The starting design is a nanobody modelled against a DUF3224 domain-containing protein from Planctomycetota. Every structure and binding outcome here comes from computation rather than experiment.

Target: MRIQCEGWWQQEFLGKQAMEPLSLDFRDGAISGSGRDVVGPFTMTGMIREGSVAIDKQYVGQHSARYLGQFDGEGSMQGTWHIGTMTGPWMIYLRGKNAAGADVADVRIVGE

Starting nanobody: EVQLVESGGGLVQAGGSLRLSCVASGIIDDSILRAWYRQPPGNERDWVATIFIGTPAYADSVKGRFTVSRDNAKNTLYLQMNSLEPEDTATYYCWDDDAKIWGQGTLVTVSS

Here is the predicted structure of the unmutated complex.
Amino acid sequence: MRIQCEGWWQQEFLGKQAMEPLSLDFRDGAISGSGRDVVGPFTMTGMIREGSVAIDKQYVGQHSARYLGQFDGEGSMQGTWHIGTMTGPWMIYLRGKNAAGADVADVRIVGE
Amino acid sequence: EVQLVESGGGLVQAGGSLRLSCVASGIIDDSILRAWYRQPPGNERDWVATIFIGTPAYADSVKGRFTVSRDNAKNTLYLQMNSLEPEDTATYYCWDDDAKIWGQGTLVTVSS
Repeated sequence: MRIQCEGWWQQEFLGKQAMEPLSLDFRDGAISGSGRDVVGPFTMTGMIREGSVAIDKQYVGQHSARYLGQFDGEGSMQGTWHIGTMTGPWMIYLRGKNAAGADVADVRIVGE
Repeated sequence: EVQLVESGGGLVQAGGSLRLSCVASGIIDDSILRAWYRQPPGNERDWVATIFIGTPAYADSVKGRFTVSRDNAKNTLYLQMNSLEPEDTATYYCWDDDAKIWGQGTLVTVSS
């Protein structure tokens, strides 16, 4: 199930930075997708398991970040990103719309 | 470990320009965050600019006048300072967040 998401991450000096666009596909607990932010284009690959979220965010041709957090069962994921010892918060909101802009009836199934 | 050495400071008239350099030694090609700070005479060390995975951020007092950049092939961080003001007079320090180290500083004096 592919979802157009809204998301942000925060770093002490850069402040809050949006991930736009952000498109994630959820399948059998697996997460895959892509997006763009102020650093550049990236891919995401990860998993949701029993509410726990782990995502590898790979900036194309650059560093990667590990996103660790929780899915709330209601359409939000949040936690901390990590690059080495550097860390900060992130949030991804599953808007409940598919690629055609139609509402997705139940985003809770992405955690199952 | 990593050492940082700043250079390029000196005496300049108001409205002038200077380019500071910070050469790093050791294994540092994947350093995530580098920054410039400055310490005005008799004052605390203040943040000036940061580069985070190639993305710059600036203190409000220097936006539009200063540019931080980095050359990974030379392991060098730069600060281009334009439209200098007497309030920019300070010792300028380079910071590497991975190694948690400061350089020794370079003095910039802006005369009116």

Numbering is sequential along each chain, rather than by an antibody scheme. In the binder's CDR1, Asp30 makes a backbone hydrogen bond to target His63, Ile32 meets target His63, Ile83 and Met86, and Leu33 meets target Phe13 and Met86. Framework Trp47 joins CDR2's Thr50 and Ala57 around that phenylalanine. Also in CDR2, Phe52 rests against target Trp9, Gln11, Leu14, Trp81 and Met86, while Ile53 and Thr55 together cover target Leu14, Val38 and Val39. CDR3's Asp97 touches target Met86.

Each trial substitutes binder residues in the best design so far, called the template.

## Trial 1

Problem: What is the predicted binding consequence of Ser31 to Pro with Ile32 to Val?

Solution: Enhanced binding, so both CDR1 substitutions enter the template. Pro31 grazes target His63, where serine had no steady contact. Val32 gives up that histidine but keeps target Ile83 and Met86. Proline may stiffen the loop, though neither substitution is tested alone.

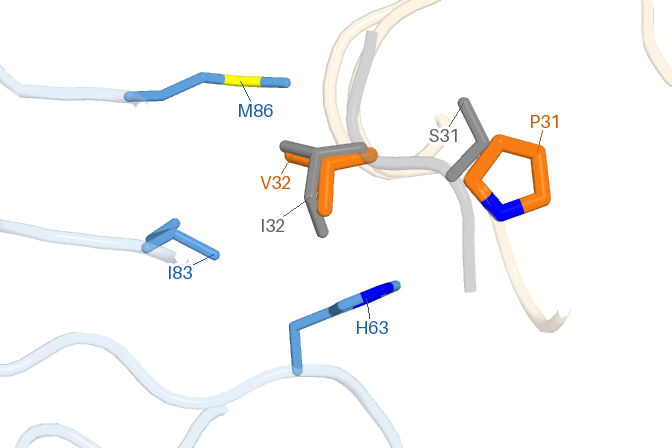
Ser31 to Pro and Ile32 to Val by target His63, Ile83 and Met86, with old side chains gray, new ones orange and target residues blue. These views use one predicted model apiece and draw its polar contacts as dashes; the text goes by what most predictions agree on, which may be fewer bonds.

## Trial 2

Problem: Does predicted binding rise after Val32 to Lys and Leu33 to Val?

Solution: No, it falls sharply, and no reliable pose emerges. The template stays. Lysine brings charge to a position facing the target's greasy Ile83 and Met86, while valine may be too short to reach target Phe13 as leucine does.

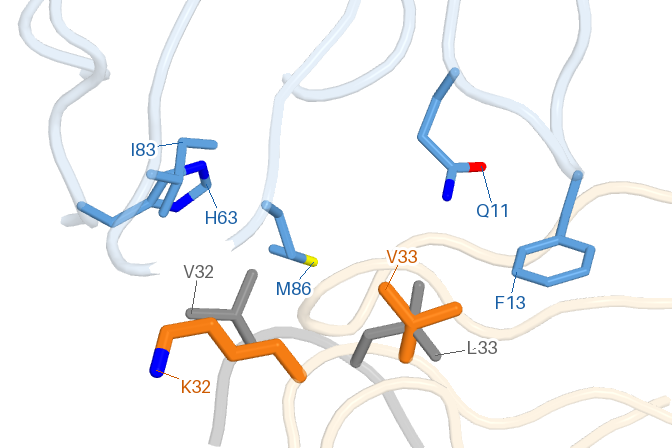
Val32 to Lys and Leu33 to Val near target Phe13, Ile83 and Met86.

## Trial 3

Problem: Are Leu33 to Asn and Phe52 to Tyr likely to hurt the interaction?

Solution: Yes, predicted binding suffers badly, with no trustworthy placement, and both are dropped. Each adds polarity to a hydrophobic contact: an amide by target Phe13, a hydroxyl by target Trp9, Leu14 and Trp81. Burying either without a partner could be costly.

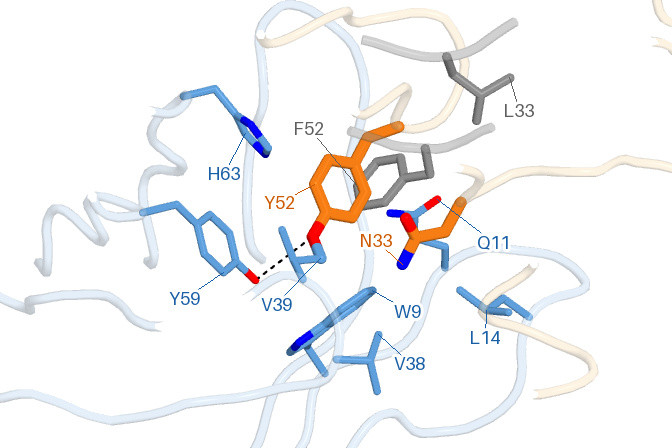
Leu33 to Asn and Phe52 to Tyr near target Trp9, Gln11 and Leu14.

## Trial 4

Problem: Is combining Val32 to Trp, Thr50 to Tyr and Asp98 to Trp an upgrade or a downgrade?

Solution: A large predicted downgrade, so the template stands. The pose is uncertain, but crowding is plausible: big rings replace compact residues against target Ile83, Met86 and Phe13.

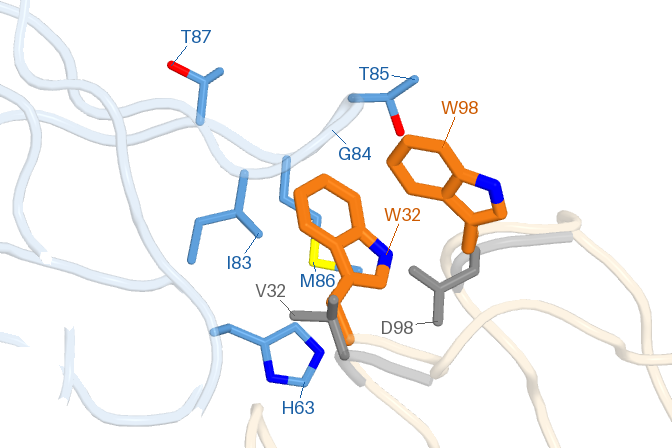
Val32 to Trp and Asp98 to Trp, laid onto the template's pose, near target Ile83, Thr85 and Met86.

## Trial 5

Problem: What do Leu33 to Ile, Thr50 to Val and Ala57 to Leu do to predicted binding?

Solution: They greatly reduce it, leaving no dependable pose, and are discarded. All three original residues touch target Phe13. The replacements are hydrophobic, which suggests that shape matters here too.

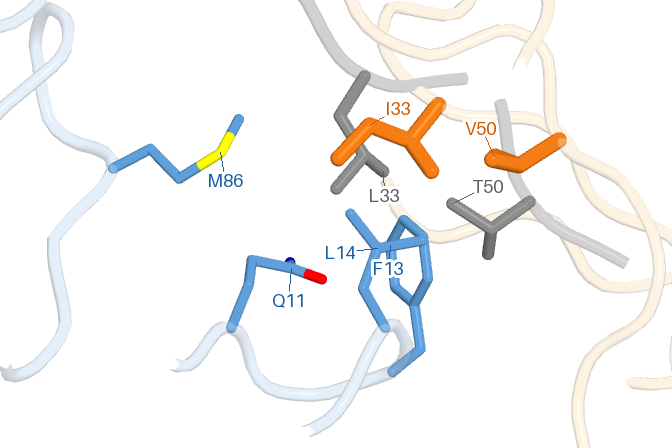
Leu33 to Ile and Thr50 to Val beside target Phe13, Leu14 and Met86.

## Trial 6

Problem: Is binding expected to rise after Leu33 to Ser, Phe52 to His and Ile53 to Val?

Solution: No, it drops steeply, and the template is retained. The binder sits differently, with none of these positions steadily touching the target. Smaller or more polar side chains probably cannot sustain the old contacts with target Phe13, Trp81 and Val39.

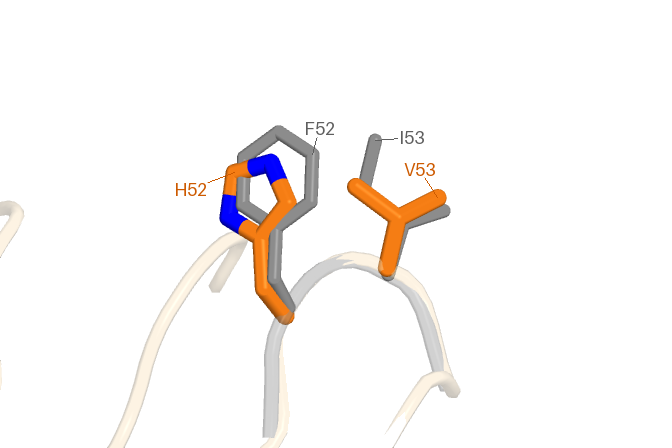
Phe52 to His and Ile53 to Val, with the old binder laid onto the new pose and no target residue close enough to draw.

## Trial 7

Problem: Would Pro31 to His with Asp98 to Ile harm the interaction?

Solution: Yes, severely in the prediction, which finds no convincing pose. Neither is kept. Pro31 only brushes target His63, and CDR3's Asp98 only brushes target Met86, so contacts do not explain so large a loss.

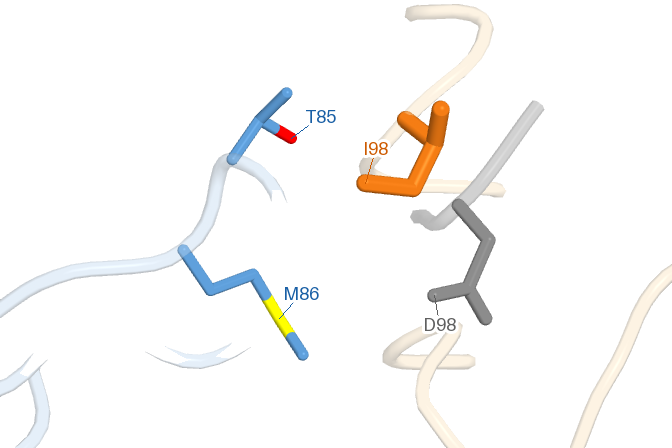
Asp98 to Ile beside target Thr85 and Met86.

## Trial 8

Problem: Do Asp30 to Thr and Asp97 to His make an upgrade or a downgrade?

Solution: Neither; the prediction is a sideways move, and the template stays. Thr30 preserves the hydrogen bond to target His63, which uses the backbone and so needs no aspartate. His97 still leans on target Met86.

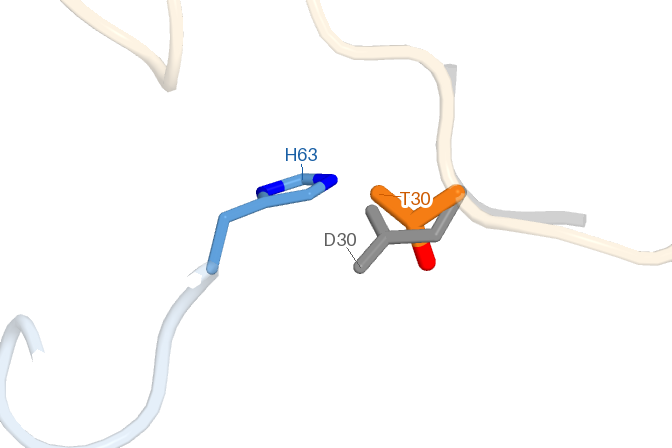
Asp30 to Thr beside target His63.

## Trial 9

Problem: How does modelled binding respond to Asp30 to Tyr with Asp98 to Gly?

Solution: It is reduced, so both are set aside. Tyr30 touches target His63 and Ile83 but loses the backbone hydrogen bond, and Gly98 loses the light contact with target Met86. The added contact apparently fails to compensate.

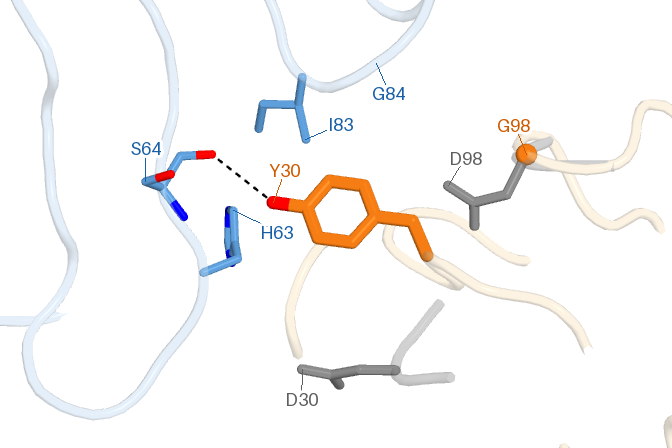
Asp30 to Tyr and Asp98 to Gly near target His63 and Ile83, with the old binder laid onto the new pose.

## Trial 10

Problem: Does computed binding rise after Phe52 to Val and Ala57 to Leu?

Solution: No, it plunges, without a credible pose, and the template stands. Valine probably cannot fill the ring's place by target Trp9 and Trp81, while leucine may crowd target Phe13 and Leu14, which alanine already touches.

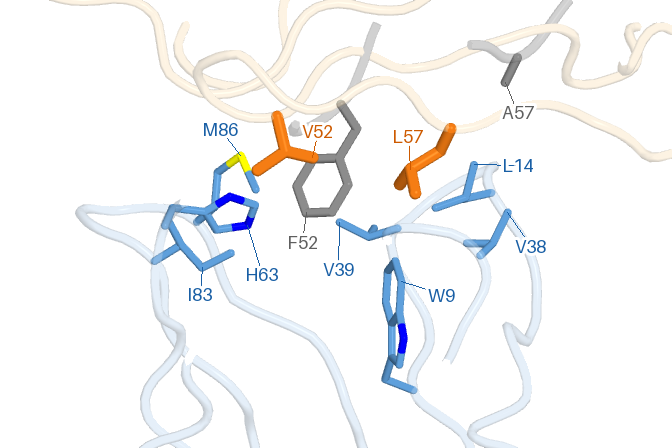
Phe52 to Val and Ala57 to Leu near target Trp9, Leu14 and Met86.

## Trial 11

Problem: Is Thr55 to Val likely to hurt the interaction?

Solution: No, it is predicted to help, and it joins the template. This CDR2 position keeps target Leu14 and Val38 and gains Val39. Swapping a hydroxyl for a methyl preserves the shape and presumably suits these nonpolar neighbours better.

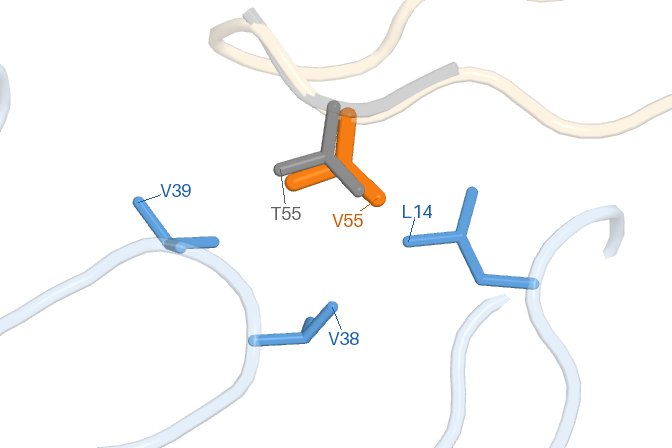
Thr55 to Val against target Leu14, Val38 and Val39.

## Trial 12

Problem: Is Val32 to Ile with Phe52 to Val an upgrade or a downgrade?

Solution: A major predicted downgrade, and neither is adopted. Ile32 keeps valine's contacts, but Val52 loses target Trp9 and Trp81. Elsewhere, Asp30 lets go of target His63, and Ile53 of target Tyr59. Since the starting design accommodates Ile32, the missing ring is the likelier cause.

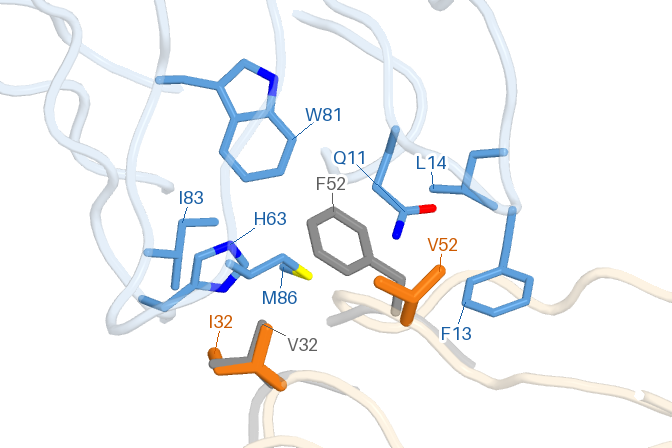
Val32 to Ile and Phe52 to Val near target Leu14, Trp81 and Met86.

## Trial 13

Problem: What is the expected effect of Arg34 to Leu, Asp97 to Glu and Ala99 to Leu?

Solution: Enhanced binding in the model, and all three carry forward. Positions 34 and 99 make no steady target contact before or after, and Glu97 stays against target Met86. The gains lie nearby: Pro31's backbone hydrogen-bonds to target His63, and Asp98 to target Thr85's backbone and side chain. CDR1 and CDR3 may settle differently, but no single substitution can be credited.

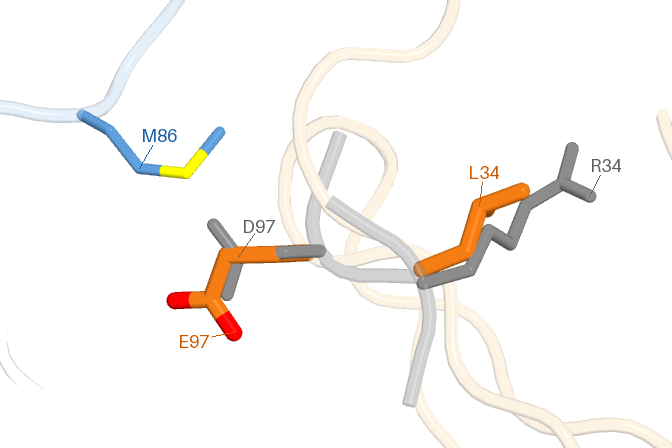
Arg34 to Leu and Asp97 to Glu, with target Met86.

## Trial 14

Problem: Does predicted binding rise after Lys100 to Gln?

Solution: No, it stays about flat, and the template keeps lysine. Neither residue steadily touches the target, so this CDR3 charge seems to matter little.

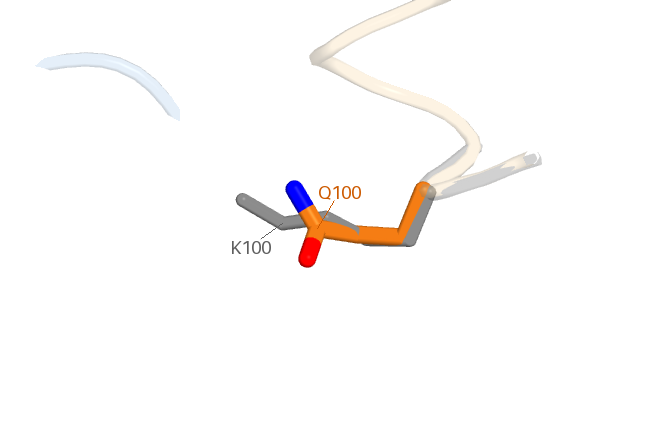
Lys100 to Gln, with no target residue close enough to draw.

## Trial 15

Problem: Might Ile53 to His, Glu97 to Thr and Asp98 to His hurt the interaction?

Solution: Yes, the predicted harm is large, the pose is unresolved, and all are dropped. Histidine may be too polar for isoleucine's place against target Val39, Tyr59 and His63, and replacing Asp98 removes the carboxylate beside target Thr85.

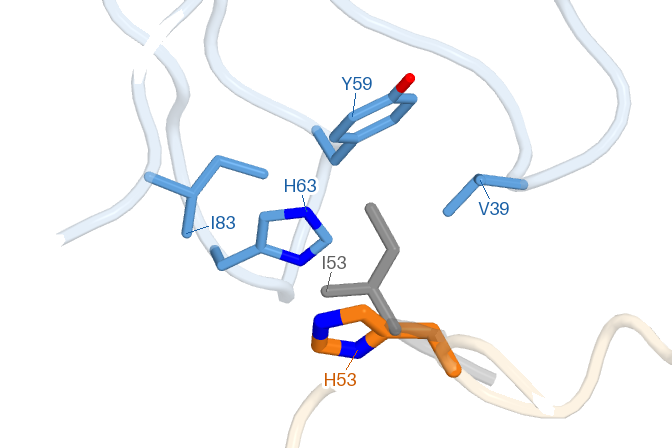
Ile53 to His near target Val39, Tyr59 and His63.

## Trial 16

Problem: Is Ile28 to Thr with Ile53 to Leu an upgrade or a downgrade?

Solution: A predicted upgrade, and both enter the template. CDR1's position 28 still makes no steady contact, and Leu53 keeps target Val39, Tyr59 and His63. Val32 gains that histidine, while Asp30 rests on it less and Pro31 loses its hydrogen bond to it. Asp98's bond to target Thr85's backbone also goes. These mixed changes do not clearly explain the gain.

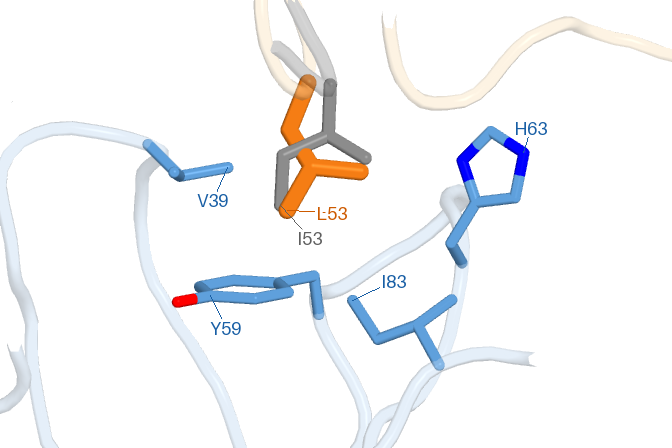
Ile53 to Leu beside target Val39, Tyr59 and His63.

## What the target wants

The best design overall combines the substitutions from trials 1, 11, 13 and 16. Its modelled interface is confident, and its predicted binding is far better than the start's.

Final nanobody: EVQLVESGGGLVQAGGSLRLSCVASGITDDPVLLAWYRQPPGNERDWVATIFLGVPAYADSVKGRFTVSRDNAKNTLYLQMNSLEPEDTATYYCWDEDLKIWGQGTLVTVSS

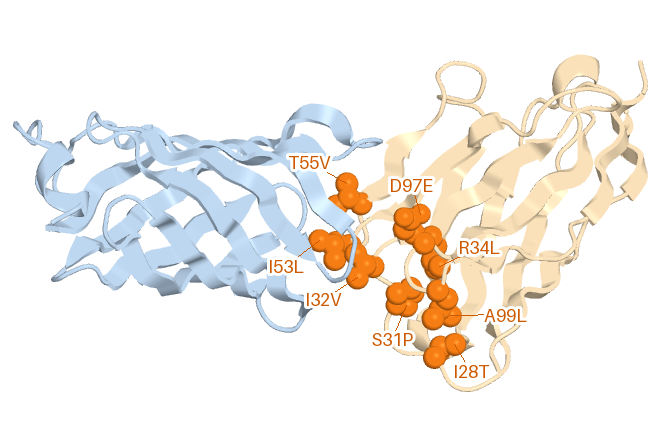
The final complex, with the target pale blue, the binder pale orange and side chains that differ from the start as orange spheres.

The predictions favor a closely fitted, largely hydrophobic surface. The binder's Phe52 supplies a nonpolar ring by the target's tryptophans, while Leu33, Trp47, Thr50 and Ala57 surround target Phe13. Aliphatic side chains suit the flanks: Val32 by target Ile83 and Met86, Leu53 by target Val39 and Tyr59, and Val55 by target Leu14, Val38 and Val39.

Position 30 can be aspartate or threonine, both preserving the backbone hydrogen bond to target His63. In CDR3, position 97 tolerates several side chains against target Met86, whereas aspartate is the safest choice at 98.

Avoid charge or bulk at 32, extra size at 50 or 57, and replacing Leu33 or Phe52. These warnings are inferences, since each such substitution comes with others, but every variant containing one has far weaker predicted binding.